The target is an Smr domain-containing protein from Actinomycetota.

Target sequence: MSEISNKFVVVTITNEDAKVWATGTEKGSKPEKIHVPERHKHLHIKNGPNDHLNKHEDTLTLKFYEEIAESISAASEILLIGHGTGKASSMVHFVQYLERKHPDLGKKIVDALDENLNAMTEPQILALARNWFDHRLV

Starting nanobody, numbered sequentially along the chain: EVQLVESGGGLVQPGRSLTLSCAASGSIGSIDNLGWYRQAPGKQRELVAAIFRSYAMYADSVKGRFTISRDNAKNSIYLQMNSLRPEDTALYYCARLKRFRGSEPYWGQGTQVTVSS

The two are predicted to dock like this:
Amino acid sequence: MSEISNKFVVVTITNEDAKVWATGTEKGSKPEKIHVPERHKHLHIKNGPNDHLNKHEDTLTLKFYEEIAESISAASEILLIGHGTGKASSMVHFVQYLERKHPDLGKKIVDALDENLNAMTEPQILALARNWFDHRLV
Amino acid sequence: EVQLVESGGGLVQPGRSLTLSCAASGSIGSIDNLGWYRQAPGKQRELVAAIFRSYAMYADSVKGRFTISRDNAKNSIYLQMNSLRPEDTALYYCARLKRFRGSEPYWGQGTQVTVSS
Repeated sequence: MSEISNKFVVVTITNEDAKVWATGTEKGSKPEKIHVPERHKHLHIKNGPNDHLNKHEDTLTLKFYEEIAESISAASEILLIGHGTGKASSMVHFVQYLERKHPDLGKKIVDALDENLNAMTEPQILALARNWFDHRLV
Repeated sequence: EVQLVESGGGLVQPGRSLTLSCAASGSIGSIDNLGWYRQAPGKQRELVAAIFRSYAMYADSVKGRFTISRDNAKNSIYLQMNSLRPEDTALYYCARLKRFRGSEPYWGQGTQVTVSS
């Protein structure tokens, strides 16, 4: 706990969920699992051009990001892992969210890894994180 | 995709300073982790500084002497090297950091730094 647990936190993030290892990356560590709130169909209530003037992020996605932010609030360093690094990436959107709403926390993100999470088990994710930590200037 | 081109190397005396520049051919991703590597004759290439957004990290051998910075408006990163020593002599490269899967970064030609009396 002490040597790796300088509050080094690992977060996986997808469009649907996140996993947070806030208490260490030792073998067998279990993540907190956070899900995007259940989507409700937005009724097709069209109010003409005025709908185009409200270019806000999806409210459910913002609640999801905020729940992650709360889960990692004690972190000293944060490693993100997710799918893709382009403009549609959940990792990019989450980093942007933290910069706007929790800038002190956003500054603690130390890397973002592009990985196929669907092809990885939780033990494999933890091993990746430990390997990253052990070689992060090699 | 994005190519990184190094410049600013030269021959300098010990104790002097030098600034290396690294220009990207396109937009650097907002979550790309970028770094300066160096390779001295007969040695393996080593990472000496890295920057993720505003978070900078350094190898122990350069900590306190080297400063990495990033200018998003210019699509560039820089390495300010102060108090240069003969052992800093190397070919310096700018690249995305090596990833878990073992894919090597795309390496450019680098920029030579020679520290000699």

Every structure and binding outcome here comes from computation rather than experiment.

## Ser54Asn

The first mutant changes Ser54, in the nanobody's CDR2 loop, where it makes no lasting contact with the target. The predicted consequence of Ser54Asn is a large loss in binding.

No reliable binding pose emerges, so there are no new contacts to inspect, and the old ones don't explain the result. Perhaps the loop needs a very small residue here. The starting sequence remains the working design, the best so far and the base for the next mutation.

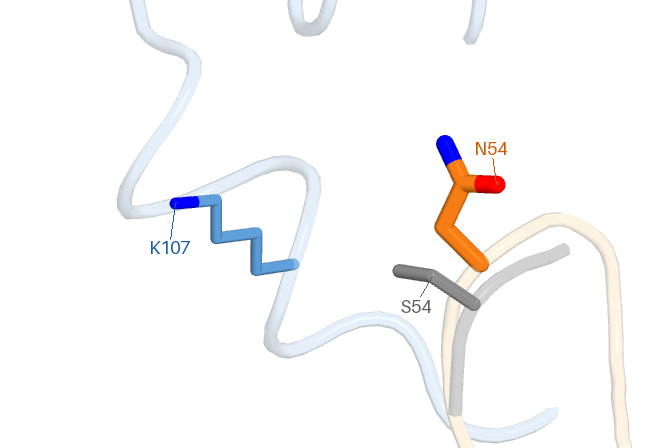
Ser54Asn near target Lys107, with the old side chain in gray, the new one in orange and the target residue in blue. In every panel, a dashed line is a polar contact in that particular model; the text counts only contacts that most of the models share.

## Phe52Trp and Ser54Lys

This mutant pairs Ser54Lys with Phe52Trp, also in CDR2. Phe52 lies against target Ile109, Val110, Asp111 and Ala112, where a loop runs into a strand. In short, predicted binding is much worse.

The nanobody cannot be placed with confidence. Both side chains grow, so crowding is plausible, but either mutation could be responsible.

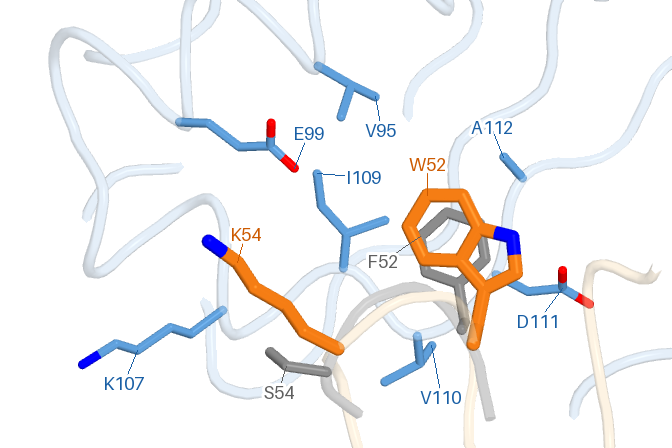
Phe52Trp and Ser54Lys with target Val95, Glu99, Lys107 and Ile109 through Ala112.

## Phe52Met

Phe52Met alone replaces the ring resting on target Ile109 through Ala112 with a flexible hydrophobic chain. As a result, predicted affinity falls sharply.

The complex has no well-defined arrangement. Hydrophobicity alone seems insufficient here, and a flat, rigid ring may fit this stretch in a way methionine cannot.

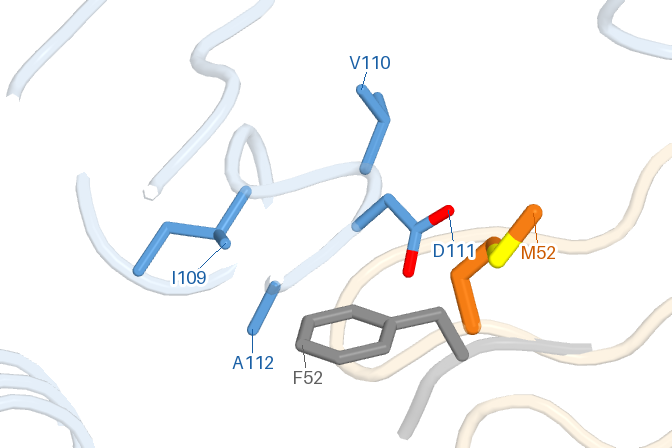
Phe52Met laid onto the working design's pose, beside target Ile109 through Ala112.

## Ser54Phe

Ser54Phe puts a large aromatic group where the binder's serine has no steady partner. Against the target, this mutant is predicted to perform far worse than the working design.

Again, no trustworthy pose appears. Since polar asparagine and nonpolar phenylalanine both fare badly, size or loop geometry is a likelier cause than polarity.

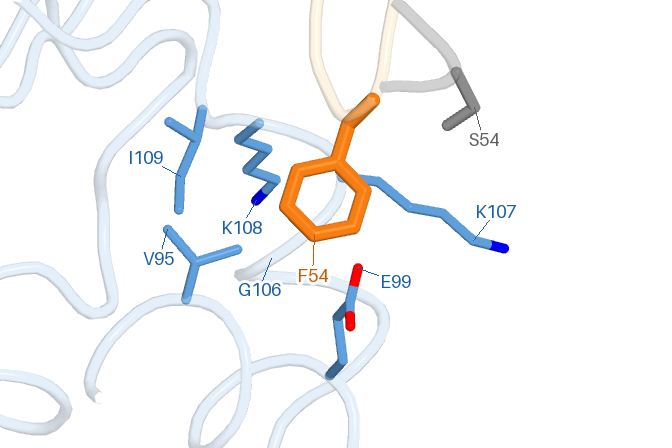
Ser54Phe laid onto the working design's pose, with target Val95, Glu99 and Gly106 through Ile109.

## Phe52Val

Phe52Val swaps the ring covering target Ile109 through Ala112 for a short, branched side chain. For modeled complex formation, that means a heavy loss.

The binding geometry is unresolved. Valine keeps the position hydrophobic, but probably lacks the reach and broad face needed to cover the same surface.

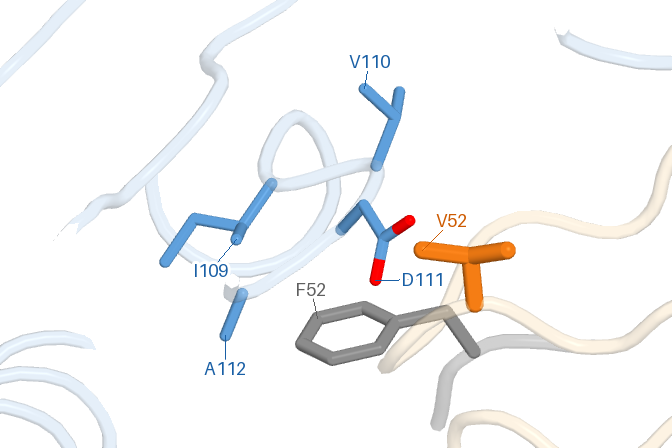
Phe52Val overlaid on the working design's pose, next to target Ile109 through Ala112.

## Ile31Gln

In CDR1, Ile31 nestles into a largely nonpolar patch made of target Thr85, Met91, Val92, Val95 and Ala112. Ile31Gln introduces a polar amide there. Summed up briefly, the prediction is far worse.

The mutant finds no convincing pose. A likely reason is that glutamine would give up hydrogen bonds to water and find few replacements in this patch.

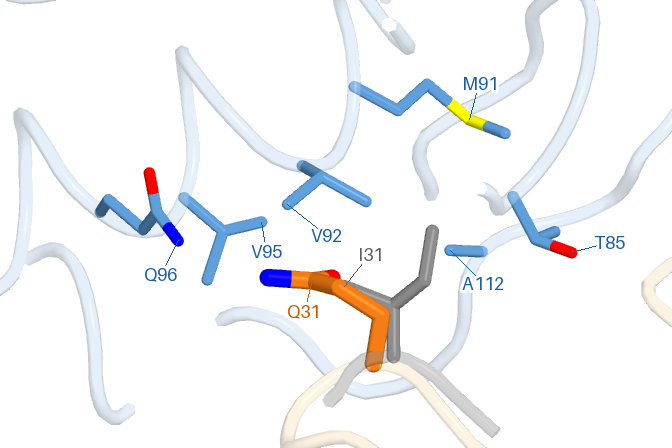
Ile31Gln laid onto the working design's pose, among target Thr85, Met91, Val92, Val95, Gln96 and Ala112.

## Phe52His and Tyr55Arg

Two CDR2 aromatics change together in Phe52His and Tyr55Arg. Phe52 covers target Ile109 through Ala112, while Tyr55 hydrogen-bonds to target Glu77 and leans on Val110. With both mutations, much of the predicted affinity is lost.

There is no dependable pose to examine. Arginine could in principle pair with target Glu77, but making both positions more polar may sacrifice the packing around Val110. Their separate effects are unknown.

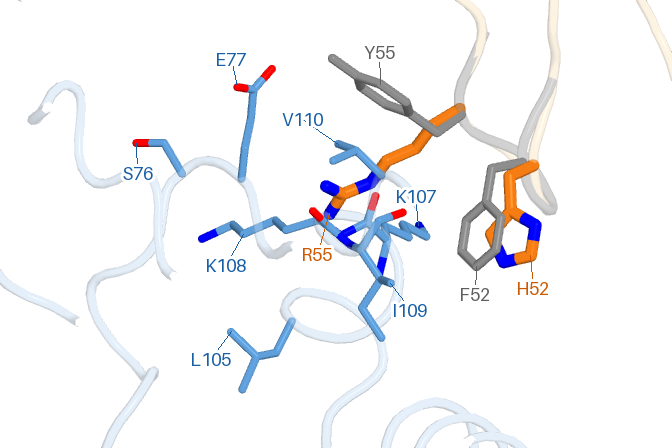
Phe52His and Tyr55Arg overlaid on the working design's pose, with target residues including Glu77, Lys108, Ile109 and Val110.

## Arg53Asn and Ala59Val

This CDR2 mutant combines Arg53Asn with Ala59Val. Arg53 rests against target Val95 and Glu99, forming a salt bridge with the latter, whereas Ala59 only grazes target Leu137. The pair is expected to bind far less well than the working design.

Its placement is uncertain. Losing the salt bridge to the target helix is a reasonable suspect, though the extra bulk at binder position 59 could also matter.

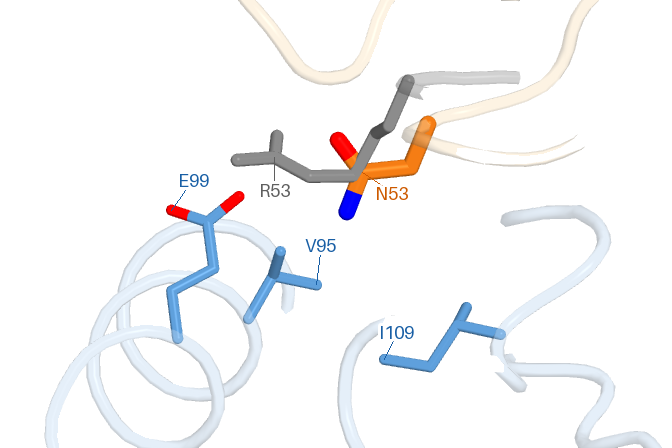
Arg53Asn laid onto the working design's pose, with target Val95, Glu99 and Ile109.

## Arg101Ser

In CDR3, Arg101 forms a salt bridge with target Glu115. Arg101Ser removes the charge and most of the side chain. The consequence is a gain in predicted binding.

Ser101 only brushes Glu115, but its neighbors rearrange. Binder Phe100 picks up contact with target Trp132. Binder Arg99 hydrogen-bonds to the backbone of target His135, giving up its salt bridge to Asp111 and its packing against Leu113. The smaller residue may let CDR3 settle more favorably overall. Arg101Ser enters the working design.

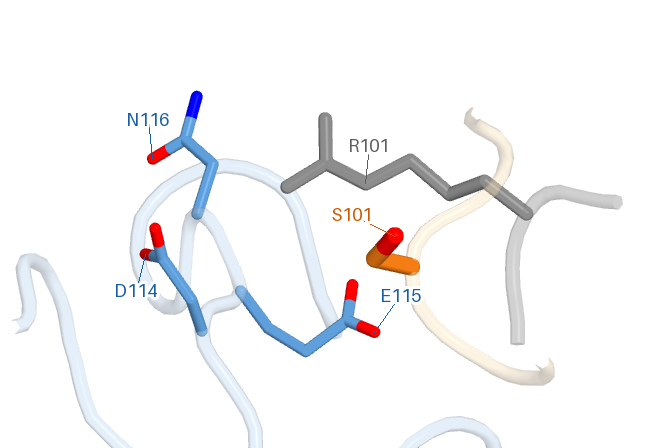
Arg101Ser beside target Asp114, Glu115 and Asn116.

## Ile31Met and Phe100Tyr

Ile31Met alters the CDR1 residue touching target Thr85, Met91, Val92, Val95 and Ala112. Phe100Tyr adds a hydroxyl to the CDR3 ring, which now lies against target Asn131, Trp132 and His135. In a word, predicted binding is better.

The nanobody shifts on the target. Met31 contacts target Thr85, Val92 and Val95, and Tyr100 meets target Leu128 and Asn131. Binder Tyr55 gains contact with target Ile109, while binder Arg99 loses its hydrogen bond to His135. This mutant alone cannot show which mutation helps, and both are carried forward.

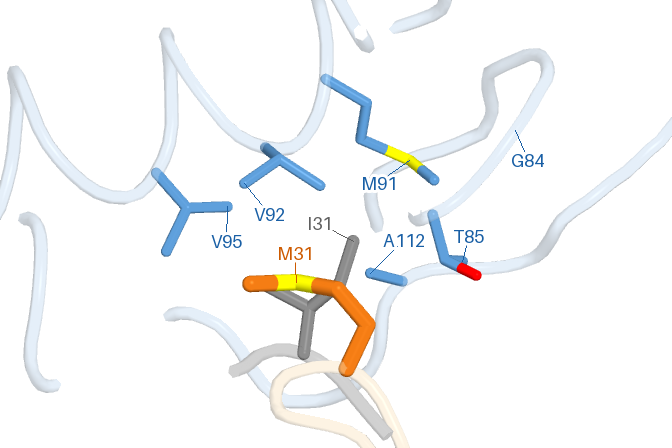
Ile31Met with target Gly84, Thr85, Met91, Val92, Val95 and Ala112.

## Met31Ile

Met31Ile keeps binder Tyr100 but restores isoleucine where methionine sits against target Thr85, Val92 and Val95. As a result, predicted affinity drops.

Isoleucine keeps those partners and regains target Met91 and Ala112, so touching more residues is no guarantee of a better interface. The comparison isolates a benefit from methionine in this background, perhaps because its flexible, unbranched chain fits the helix surface more comfortably. Met31 stays.

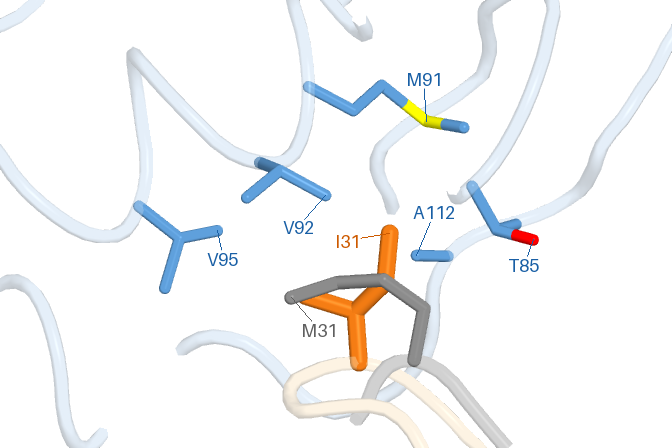
Met31Ile among target Thr85, Met91, Val92, Val95 and Ala112.

## Tyr100Gly

Tyr100Gly removes the entire CDR3 side chain that rests on target Leu128 and Asn131. Against the target, this mutant is predicted to outperform the working design.

Gly100 makes only glancing contact with target Asp114 and Glu115, which hardly explains the improvement. Less bulk and a freer backbone may help the neighboring binder residues lie along the target strand. Gly100 joins the working design.

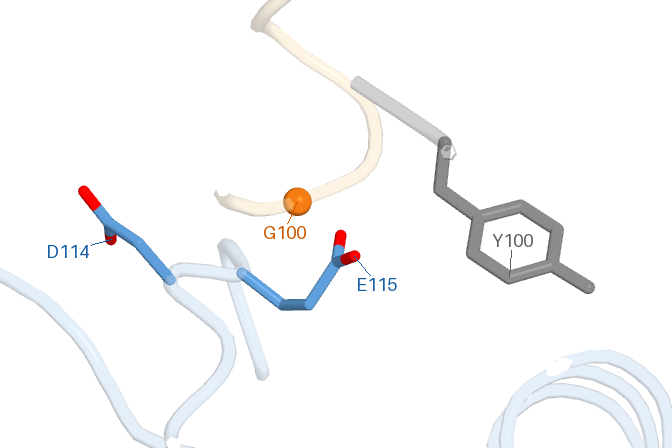
Tyr100Gly near target Asp114 and Glu115, with the previous binder laid onto the new pose.

## Arg99Met

Binder Arg99 now sits against target Thr85, and its backbone hydrogen-bonds to the backbone of target Asp114. Arg99Met keeps a long side chain but removes the charge. It makes essentially no difference to predicted binding.

Met99 preserves both interactions, suggesting that backbone pairing and some side-chain packing matter more here than charge. The working design keeps Arg99.

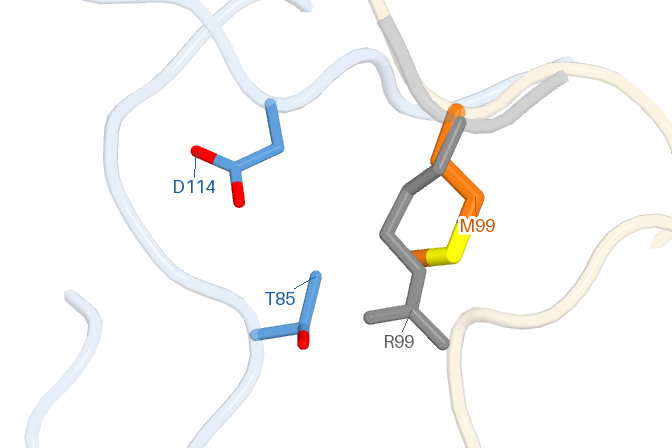
Arg99Met with target Thr85 and Asp114.

## Ser101Gly

Binder Ser101 now hydrogen-bonds to target Glu115 through both its backbone and its hydroxyl. Ser101Gly takes away the side chain. The one-word summary of the prediction is worse.

Gly101 scarcely reaches Glu115, and the backbone bond between binder Arg99 and target Asp114 disappears. Binder Asn33 gains a hydrogen bond to the backbone of target Val110, apparently too little to compensate. Serine probably helps hold CDR3 against the strand, and it is retained.

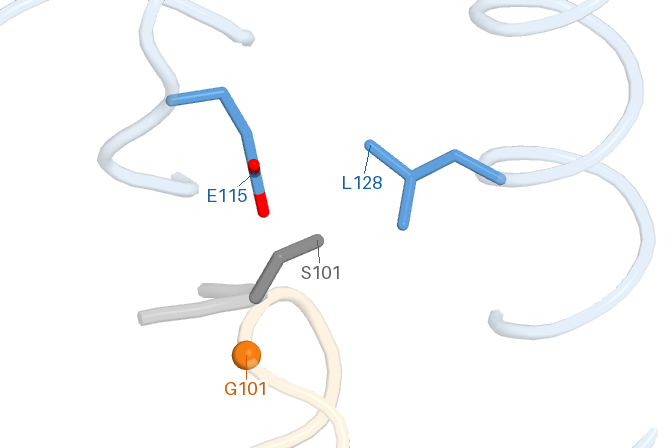
Ser101Gly with target Glu115 and Leu128.

## Phe52Asn

Binder Phe52 still covers target Ile109 through Ala112, and Phe52Asn replaces it with a small polar amide. Predicted affinity falls steeply as a result.

No credible pose emerges. The need for phenylalanine's nonpolar face seems to persist despite the changes in CDR1 and CDR3, so Phe52 remains.

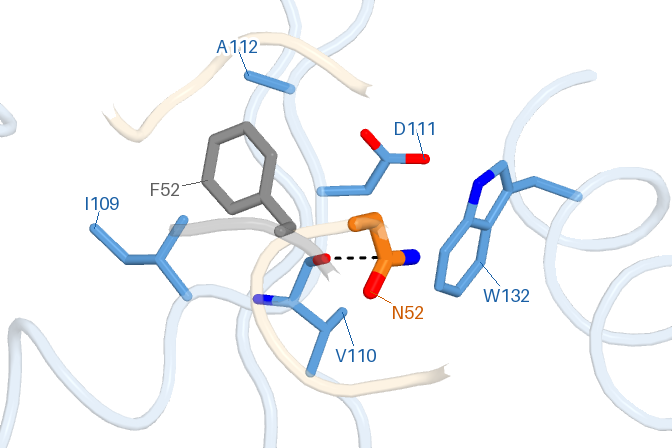
Phe52Asn beside target Ile109 through Ala112 and Trp132.

## Arg53Phe

Binder Arg53 touches target Val95 and forms its salt bridge with Glu99. Arg53Phe substitutes an uncharged ring. This mutant is predicted to perform far worse than the working design.

Phe53 does pack against target Val92, Val95, Gln96 and Glu99, but the salt bridge is gone and the nanobody shifts. Binder Asn33 leaves target Asp111 and bonds to the Val110 backbone. Binder Tyr37 replaces Leu47 against target Leu137, and binder Met31 reaches target Met91. The new packing apparently cannot make up for the lost charge pair and disturbed contacts. Arg53 stays.

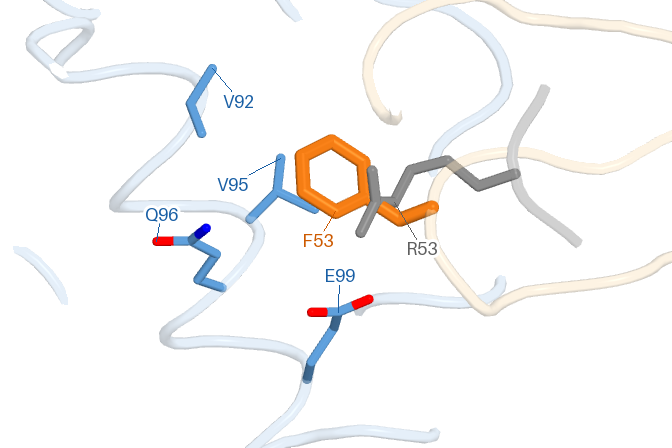
Arg53Phe with target Val92, Val95, Gln96 and Glu99.

## What this target wants

The best design of the series carries Ile31Met, Phe100Gly and Arg101Ser relative to the start. It is predicted to bind far better than the starting nanobody, with moderate confidence in the modeled interface.

Final sequence: EVQLVESGGGLVQPGRSLTLSCAASGSIGSMDNLGWYRQAPGKQRELVAAIFRSYAMYADSVKGRFTISRDNAKNSIYLQMNSLRPEDTALYYCARLKRGSGSEPYWGQGTQVTVSS

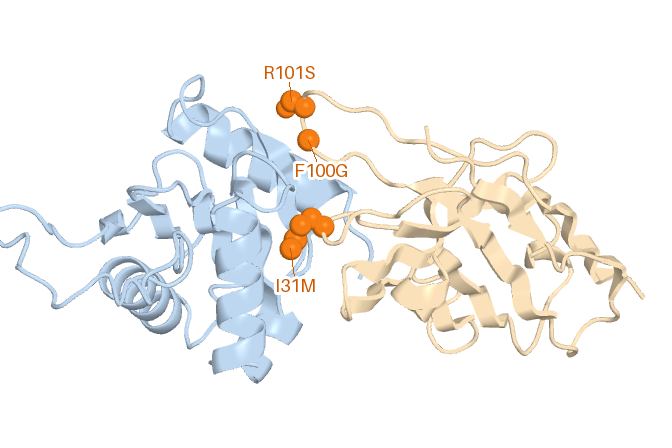
The whole final complex, with the target in pale blue, the binder in pale orange and the side chains that differ from the start as orange spheres.

The predictions favor an interface anchored by CDR2. Binder position 52 wants phenylalanine against target Ile109 through Ala112, and position 53 wants arginine reaching target Glu99. Position 54 does best as a small serine, despite having no steady contact. In CDR1, position 31 favors a hydrophobic chain against target Val92 and Val95, with methionine ahead of isoleucine.

In CDR3, the predictions favor small residues and hydrogen bonds along the target strand: glycine at 100, serine at 101 bonding to target Glu115, and either arginine or methionine at 99, whose backbone pairs with target Asp114.

Other modeled contacts look worth preserving, though none is tested alone. Binder Asn33 and Tyr55 hydrogen-bond to target Asp111 and Glu77, respectively. Binder Leu47 and Met57 rest against target Leu137, while binder Tyr58 and Lys63 bond to the backbone of target Val138.

The predictions argue against replacing the binder's phenyl ring at 52, removing the charge at 53, enlarging 54, putting a polar amide at 31, or trimming 101 all the way to glycine.